# A minibinder against alpha-ribazole phosphatase

The target is alpha-ribazole phosphatase from Bacteroidales, an enzyme of vitamin B12 biosynthesis.

Target sequence: MDVFLIRHTRTAVVPGTCYGNSDVDVAGSFPEEAERVRVRLEGERFDAIYSSPLQRCRKLAVYCGYENPVLDDRLKELNFGSWEGQRWDEIQDPRLREWYDDWLSIPAGGAESFLEQYNRVSAFLDDLKDSGYRKVCVFTHGGTIRAALIYAGKYNFNQAFTDDVDYGTQIRITI

The site includes a pocket lined by target residues E77, L78, F80, W99, F114 and Q117. Around it lie W88, a helix carrying L96, R97, Y100 and D101, and loops carrying W103, F161 and T162.

The binder is a helical protein of 71 residues. Its second and third helices lie against the target, and its C-terminal end reaches into the pocket.

Starting design: GKEERVRRLRELVKDDLALAIEILEEYKRILRRLFALQADDPDDPEINRQIDITEGFIYMLGPLIAEKVFQ

Here is the predicted structure of the unmutated complex.
Amino acid sequence: MDVFLIRHTRTAVVPGTCYGNSDVDVAGSFPEEAERVRVRLEGERFDAIYSSPLQRCRKLAVYCGYENPVLDDRLKELNFGSWEGQRWDEIQDPRLREWYDDWLSIPAGGAESFLEQYNRVSAFLDDLKDSGYRKVCVFTHGGTIRAALIYAGKYNFNQAFTDDVDYGTQIRITI
Amino acid sequence: GKEERVRRLRELVKDDLALAIEILEEYKRILRRLFALQADDPDDPEINRQIDITEGFIYMLGPLIAEKVFQ
């Protein structure tokens, strides 16, 4: 099965802000960014369209012509817990440094580790393998895409963070 | 100075996630060594200053990486 993974466009939050699974809006550049995503998807036909329920992903899916994507909470970005809404350079939580040391195991802001994100993304992809679909498109987030790359065997946990998955990027995996 | 080194590092890694991660891991290794030195000499102001500087670089790199990886 071919899975197209689309990272949302830039957000409206001030650069340097932690927002994670907070339902932040898209930036003013959304029409230009979303048009580039739409053009790259032209000519593709998908058996199903999935999206994170967060508006930055839903708005991009709708812009690309997919008005009713299947929403799945397992496709959300990492939950940063108590850190969400704060500027990264203003977070006083001593757990922040521990998280930089081991974001695989340490829950961000007391909420979710990358391993926990990997587990929920893996469960989504397991269900998807059982669907009988041949090609699907998934509108989602940076952390979710990196979990999917590990699941597909493209990277181990040490490698998943080394490649750029920029805003509006399309990544293809085979599962 | 410290501020100029931070600015240069930010420019060096702003478009290179792999390099940012590599440099973060090197600063984490340096910090572990500095903590070991501090354990032997807890009141040495130069060790404590180097710890502060090293943590400053880690806290600068962390947000850049987190935004590219997780958001």
């Amino acid at each position: 099965m071919d899975v197209f993974l689309i990272r949302h466009t830039r957000t409206a939050v001030v650069p340097g802000t932690c927002y994670g699974n907070s339902d932040v809006d898209v930036a003013g550049s959304f029409p230009e960014e979303a048009e580039r995503v739409r053009v790259r998807l032209e000519g593709e036909r998908f058996d199903a369209i999935y999206s994170s329920p967060l508006q930055r992903c839903r708005k991009l899916a709708v812009y690309c012509g997919y008005e009713n994507p299947v929403l799945d909470d397992r496709l959300k970005e990492l939950n940063f817990g108590s850190w969400e809404g704060q500027r990264w350079d203003e977070i006083q939580d001593p757990r922040l440094r521990e998280w930089y040391d081991d974001w695989l195991s340490i829950p961000a802001g007391g909420a979710e580790s990358f391993l926990e994100q990997y587990n929920r993304v893996s469960a989504f992809l397991d269900d998807l393998k059982d669907s009988g679909y041949r090609k699907v498109c998934v509108f989602t987030h940076g952390g979710t895409i990196r979990a999917a790359l590990i699941y597909a065997g493209k990277y181990n946990f040490n490698q998943a963070f080394t490649d750029d998955v920029d805003y509006g990027t399309q990544i293809r995996i085979t599962i | 100075g410290k501020e100029e080194r931070v600015r240069r590092l930010r420019e060096l890694v702003k478009d290179d996630l792999a390099l940012a991660i590599e440099i973060l891991e090197e600063y984490k290794r340096i910090l572990r060594r500095l903590f070991a030195l501090q354990a032997d000499d807890p009141d040495d102001p130069e060790i404590n200053r180097q710890i502060d500087i090293t943590e400053g670089f880690i806290y600068m790199l962390g947000p850049l990486i987190a935004e590219k990886v997780f958001q």

All structures and outcomes described here are computed predictions, and none has been measured.

## The pocket and its surroundings

Trial 1 makes the edit V69A near the end of binder helix 3. The valine rests against target R146 and F161, and its backbone hydrogen-bonds to the backbone of target G143. The edit yields a binder predicted to be about equivalent to the starting design, and it is not kept. Alanine preserves the G143 bond and the F161 contact, and now meets R146 through a backbone hydrogen bond. Much of this position's role seems to belong to its main chain, which may be why a smaller side chain is tolerated.

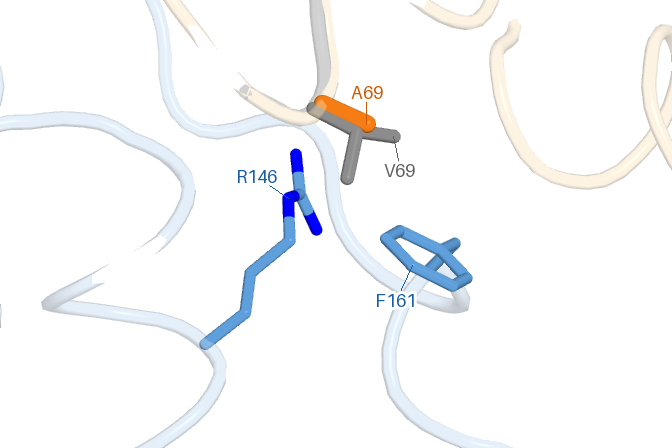
V69A beside target R146 and F161, with the old side chain in gray, the new one in orange and target residues in blue. Throughout, dashed lines are the polar contacts of just the one model drawn; only those that persist from model to model count as bonds in the text.

Trial 2, E55D, shortens a helix 3 glutamate that only grazes target R97. The change is neutral for predicted binding, so E55 stays. Aspartate forms a salt bridge with R97, but a charge pair at the edge of an interface competes with water and probably adds little.

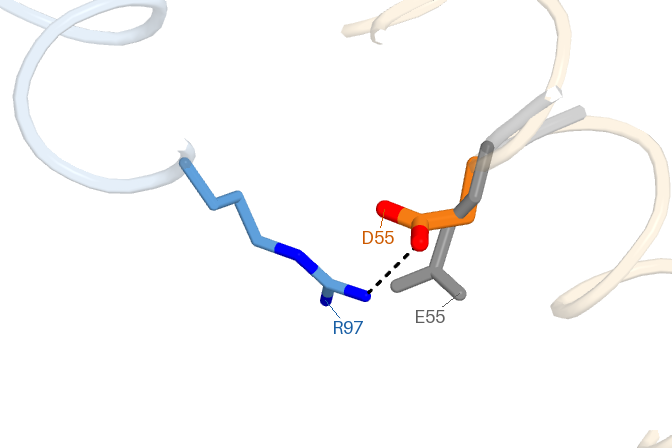
E55D beside target R97.

Trial 3 makes the edit F70W. The phenylalanine sits in the pocket among target L78, F80, W99, W103, F114, G143 and F161. The outcome is a large predicted stabilization of the complex, and this becomes the best design so far. Tryptophan keeps those neighbors except G143, reaches target E77 and hydrogen-bonds to target Q117. The larger ring likely fills the pocket more completely, while its NH offers a donor that phenylalanine lacks. Elsewhere, binder L24 comes against target W103. Binder Q71 gives up backbone hydrogen bonds to target H8 and E77 and gains bonds to W88 and Y167.

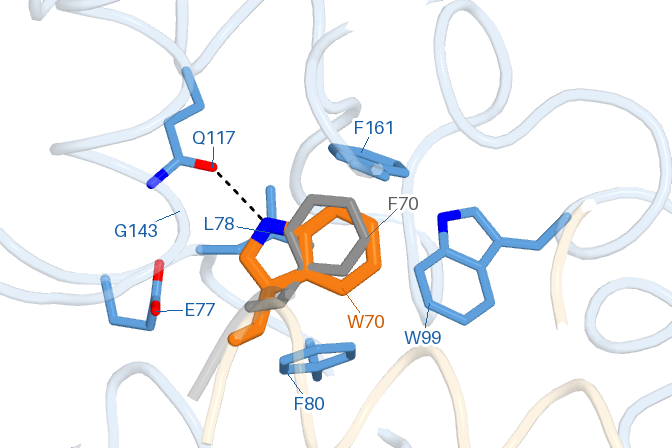
F70W among target E77, L78, F80, W99, Q117, G143 and F161.

Trial 4, Q71F, changes the binder's C-terminal residue. The glutamine lies against target Y19 and hydrogen-bonds to target W88 and the backbone of T17, while its own backbone bonds to Y19 and Y167. This variant is predicted to bind far worse than the best design so far, and it is dropped. Phenylalanine touches target C18, Y19, F80 and W88, and its backbone still finds partners, but the side-chain hydrogen bonds are gone. Despite the aromatic surroundings, added nonpolar contact apparently cannot replace those directional bonds.

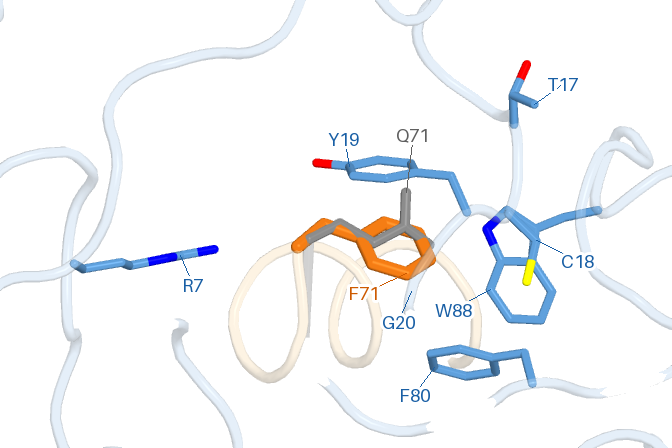
Q71F among target R7, T17, C18, Y19, G20, F80 and W88.

## The target surface from R97 to W103

Trial 5, K28E, reverses a charge on binder helix 2. The lysine touches target D101 and hydrogen-bonds to the backbones of Y100 and D101. Relative to the best design so far, the edit does essentially nothing to predicted binding, and K28 stays. Glutamate loses those hydrogen bonds and forms a salt bridge with target R97, but also sits near the like charge of D101, which now pairs with binder R32. The gains and losses plausibly cancel.

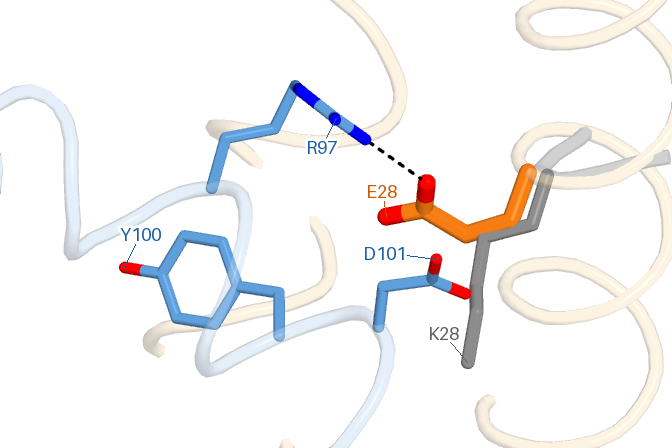
K28E near target R97, Y100 and D101.

Trial 6, G62T, adds a side chain on helix 3 where glycine only skims target Y100 and W103. Following the edit, the modelled complex shows impaired binding, so it is not carried forward. Threonine contacts both rings, and binder K68 gains a salt bridge with target D164. However, binder L24 leaves W103, binder I58 leaves Y100, and binder K28 loses its bond to the target D101 backbone. The cost may come from placing a hydroxyl among aromatic rings, from disturbing these neighbors, or from both.

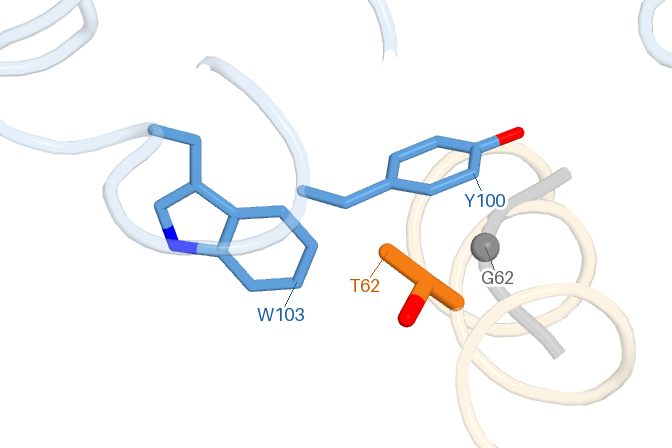
G62T beside target Y100 and W103.

Trial 7, G62V, replaces the same glycine, again in light contact with target Y100 and W103. It yields a binder with about the same predicted affinity as the best design so far, and G62 stays. Valine leans on target W88 and Y100. Binder I21 and K28 gain contact with W103 and Y100 respectively, while binder Y59 and P63 lose contact with Y100. Valine is close to threonine in shape, so the comparison suggests that nonpolar bulk is easier to accommodate here, though it seems only to redistribute the packing.

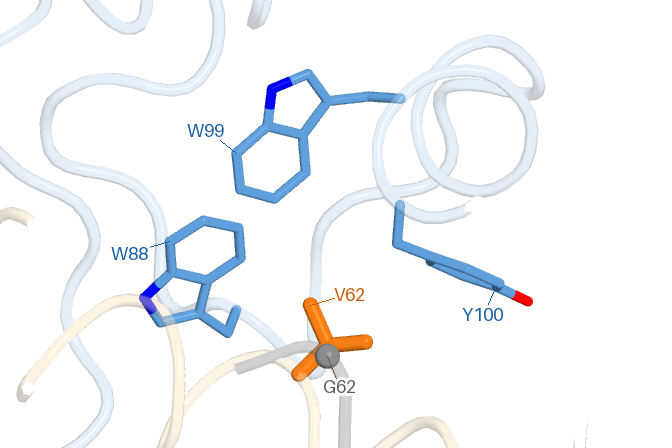
G62V near target W88, W99 and Y100.

Trial 8 makes the edit L24F on helix 2, where leucine touches target W103. The change helps predicted binding and joins W70 in the best design so far. Phenylalanine spans both target Y100 and W103, and its broad, flat ring probably suits this aromatic surface. That appears to outweigh the loss of binder K28's contacts with target D101 and the loosening of binder I58 from Y100.

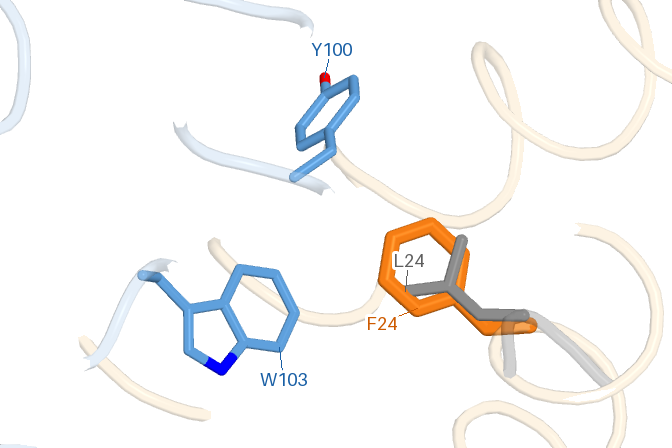
L24F beside target Y100 and W103.

## The rim around target R97 and Y100

Trial 9, L31R, puts a charge farther along helix 2, where leucine just brushes target R97. The computed stability of the complex is about unchanged, and the edit is not kept. Arginine makes a salt bridge with target D101 but comes close to the positive R97, so repulsion may offset the attraction.

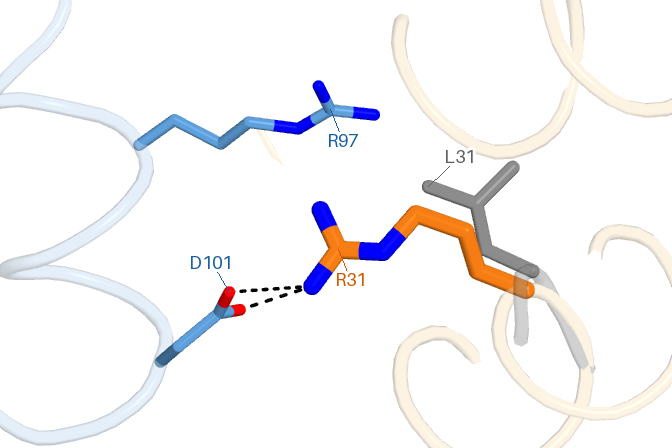
L31R near target R97 and D101.

Trial 10, L31Y, swaps that leucine, with its faint contact to target R97, for an aromatic residue. This variant is expected to bind about as well as the best design so far, and it is also set aside. Both the tyrosine and binder I58 now lie against R97. Covering this flexible side chain seems to be worth little in itself.

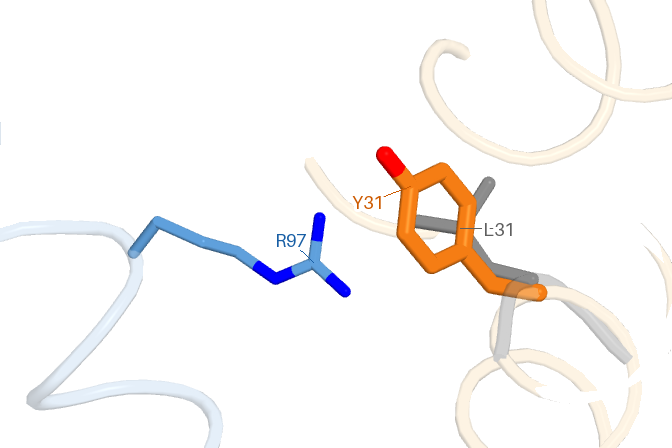
L31Y beside target R97.

Trial 11, F24I, replaces the binder ring that rests on target Y100 and W103 with a branched aliphatic side chain. Its effect, relative to the best design so far, is to reduce predicted binding, so F24 stays. Isoleucine makes no lasting contact with the target, and the return of binder I58 to Y100 does not compensate. Together with the leucine result, this suggests that position 24 needs reach and a flat face as well as hydrophobicity.

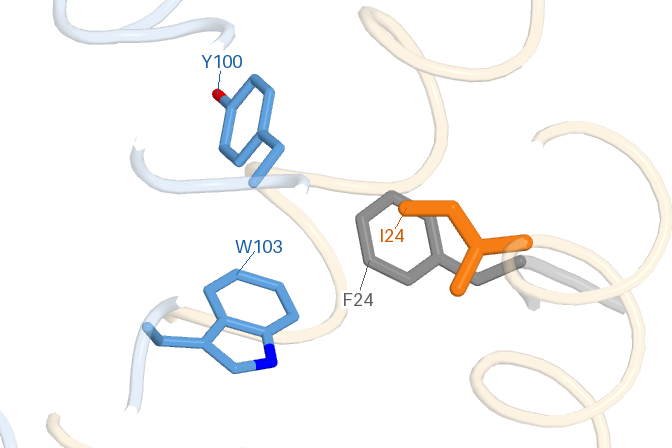
F24I near target Y100 and W103.

Trial 12, I58Q, makes a helix 3 position polar. In the best design so far, this isoleucine has only marginal contact with target Y100. Following the edit, the complex shows weaker predicted binding, and I58 is retained. Glutamine is just as marginal against Y100, while binder K28 shifts its hydrogen bond from the backbone of Y100 to that of target D101. These contacts do not clearly explain the loss. Isoleucine may help support the binder's own helices.

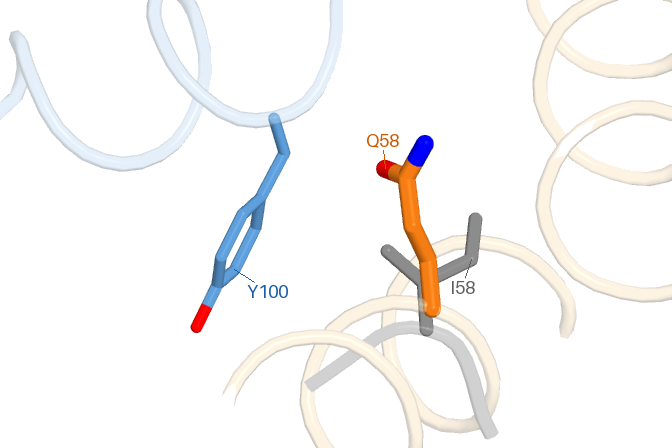
I58Q near target Y100.

Trial 13, Y59F, removes the hydroxyl from a helix 3 tyrosine that lies across target L96, R97 and Y100. It yields a binder computed to be on a par with the best design so far, and Y59 stays. Phenylalanine keeps R97 and Y100 but loses L96, which suggests that neither the hydroxyl nor the L96 contact matters much.

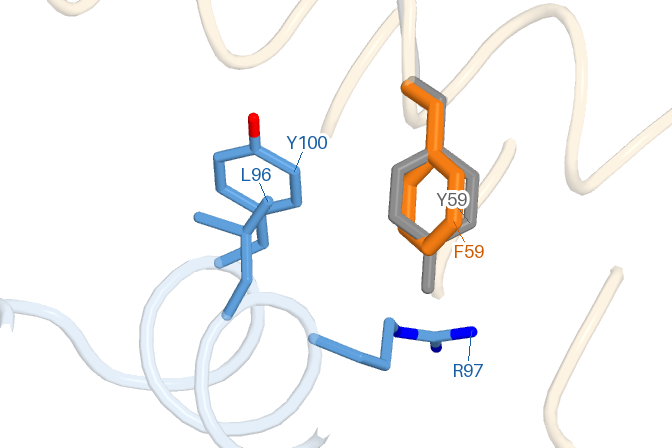
Y59F beside target L96, R97 and Y100.

Trial 14, L31A, trims the helix 2 leucine that brushes target R97. The change helps predicted binding and is carried forward with F24 and W70. Alanine likewise hardly reaches R97, while binder I58 settles against it. That I58 contact also appears with L31Y without any benefit, so the contacts alone do not explain the gain. Alanine favors helices, and its small size may ease crowding that leucine, arginine and tyrosine all cause.

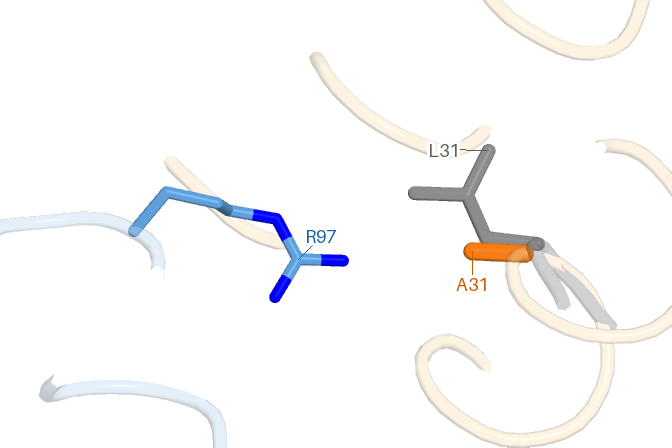
L31A near target R97.

## The target loop at F161

Trial 15, I21V, shortens a helix 2 isoleucine that sits against target F161. The edit leaves the predicted stability of the complex about where it was, and I21 stays. Valine still reaches F161, so the extra carbon of isoleucine appears dispensable.

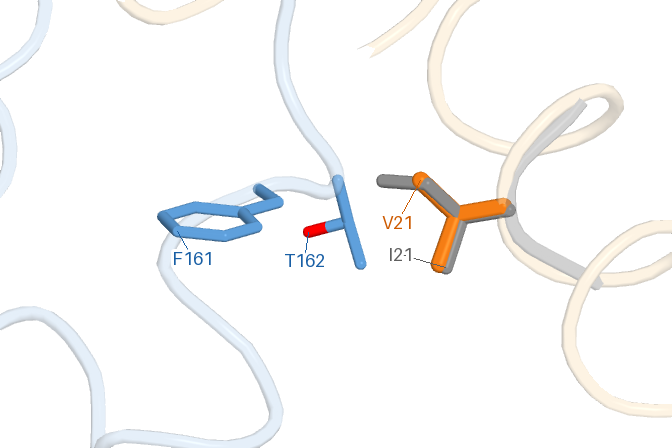
I21V beside target F161 and T162.

## The whole interface

The best design overall carries L24F, L31A and F70W. It is predicted to bind far better than the starting design, and its interface is modelled with confidence.

Final design: GKEERVRRLRELVKDDLALAIEIFEEYKRIARRLFALQADDPDDPEINRQIDITEGFIYMLGPLIAEKVWQ

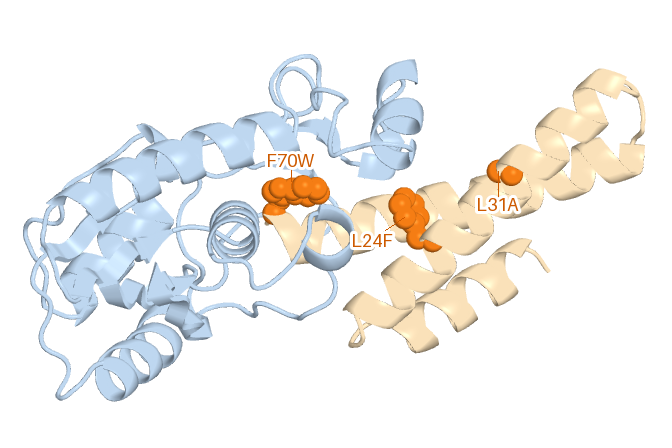
The whole final complex, with the target in pale blue, the binder in pale orange and the side chains that differ from the start as orange spheres.

The predictions favor a binder anchored by its C-terminal end. Binder position 70 does best with tryptophan, which fits the hydrophobic pocket and hydrogen-bonds to target Q117. Position 71 favors glutamine, with its bonds to target T17 and W88, by a wide margin over phenylalanine. Outside the pocket, the predictions favor an aromatic ring at binder position 24 across target Y100 and W103, a small alanine at 31, and nonpolar isoleucine at 58.

Smaller nonpolar residues are tolerated at binder positions 21 and 69, as are phenylalanine at 59 and valine at 62. New salt bridges to target R97 or D101 bring no predicted advantage. The changes to avoid are removing the side-chain hydrogen bonds at 71, replacing the ring at 24 with an aliphatic side chain, and introducing polar residues such as glutamine at 58 or threonine at 62.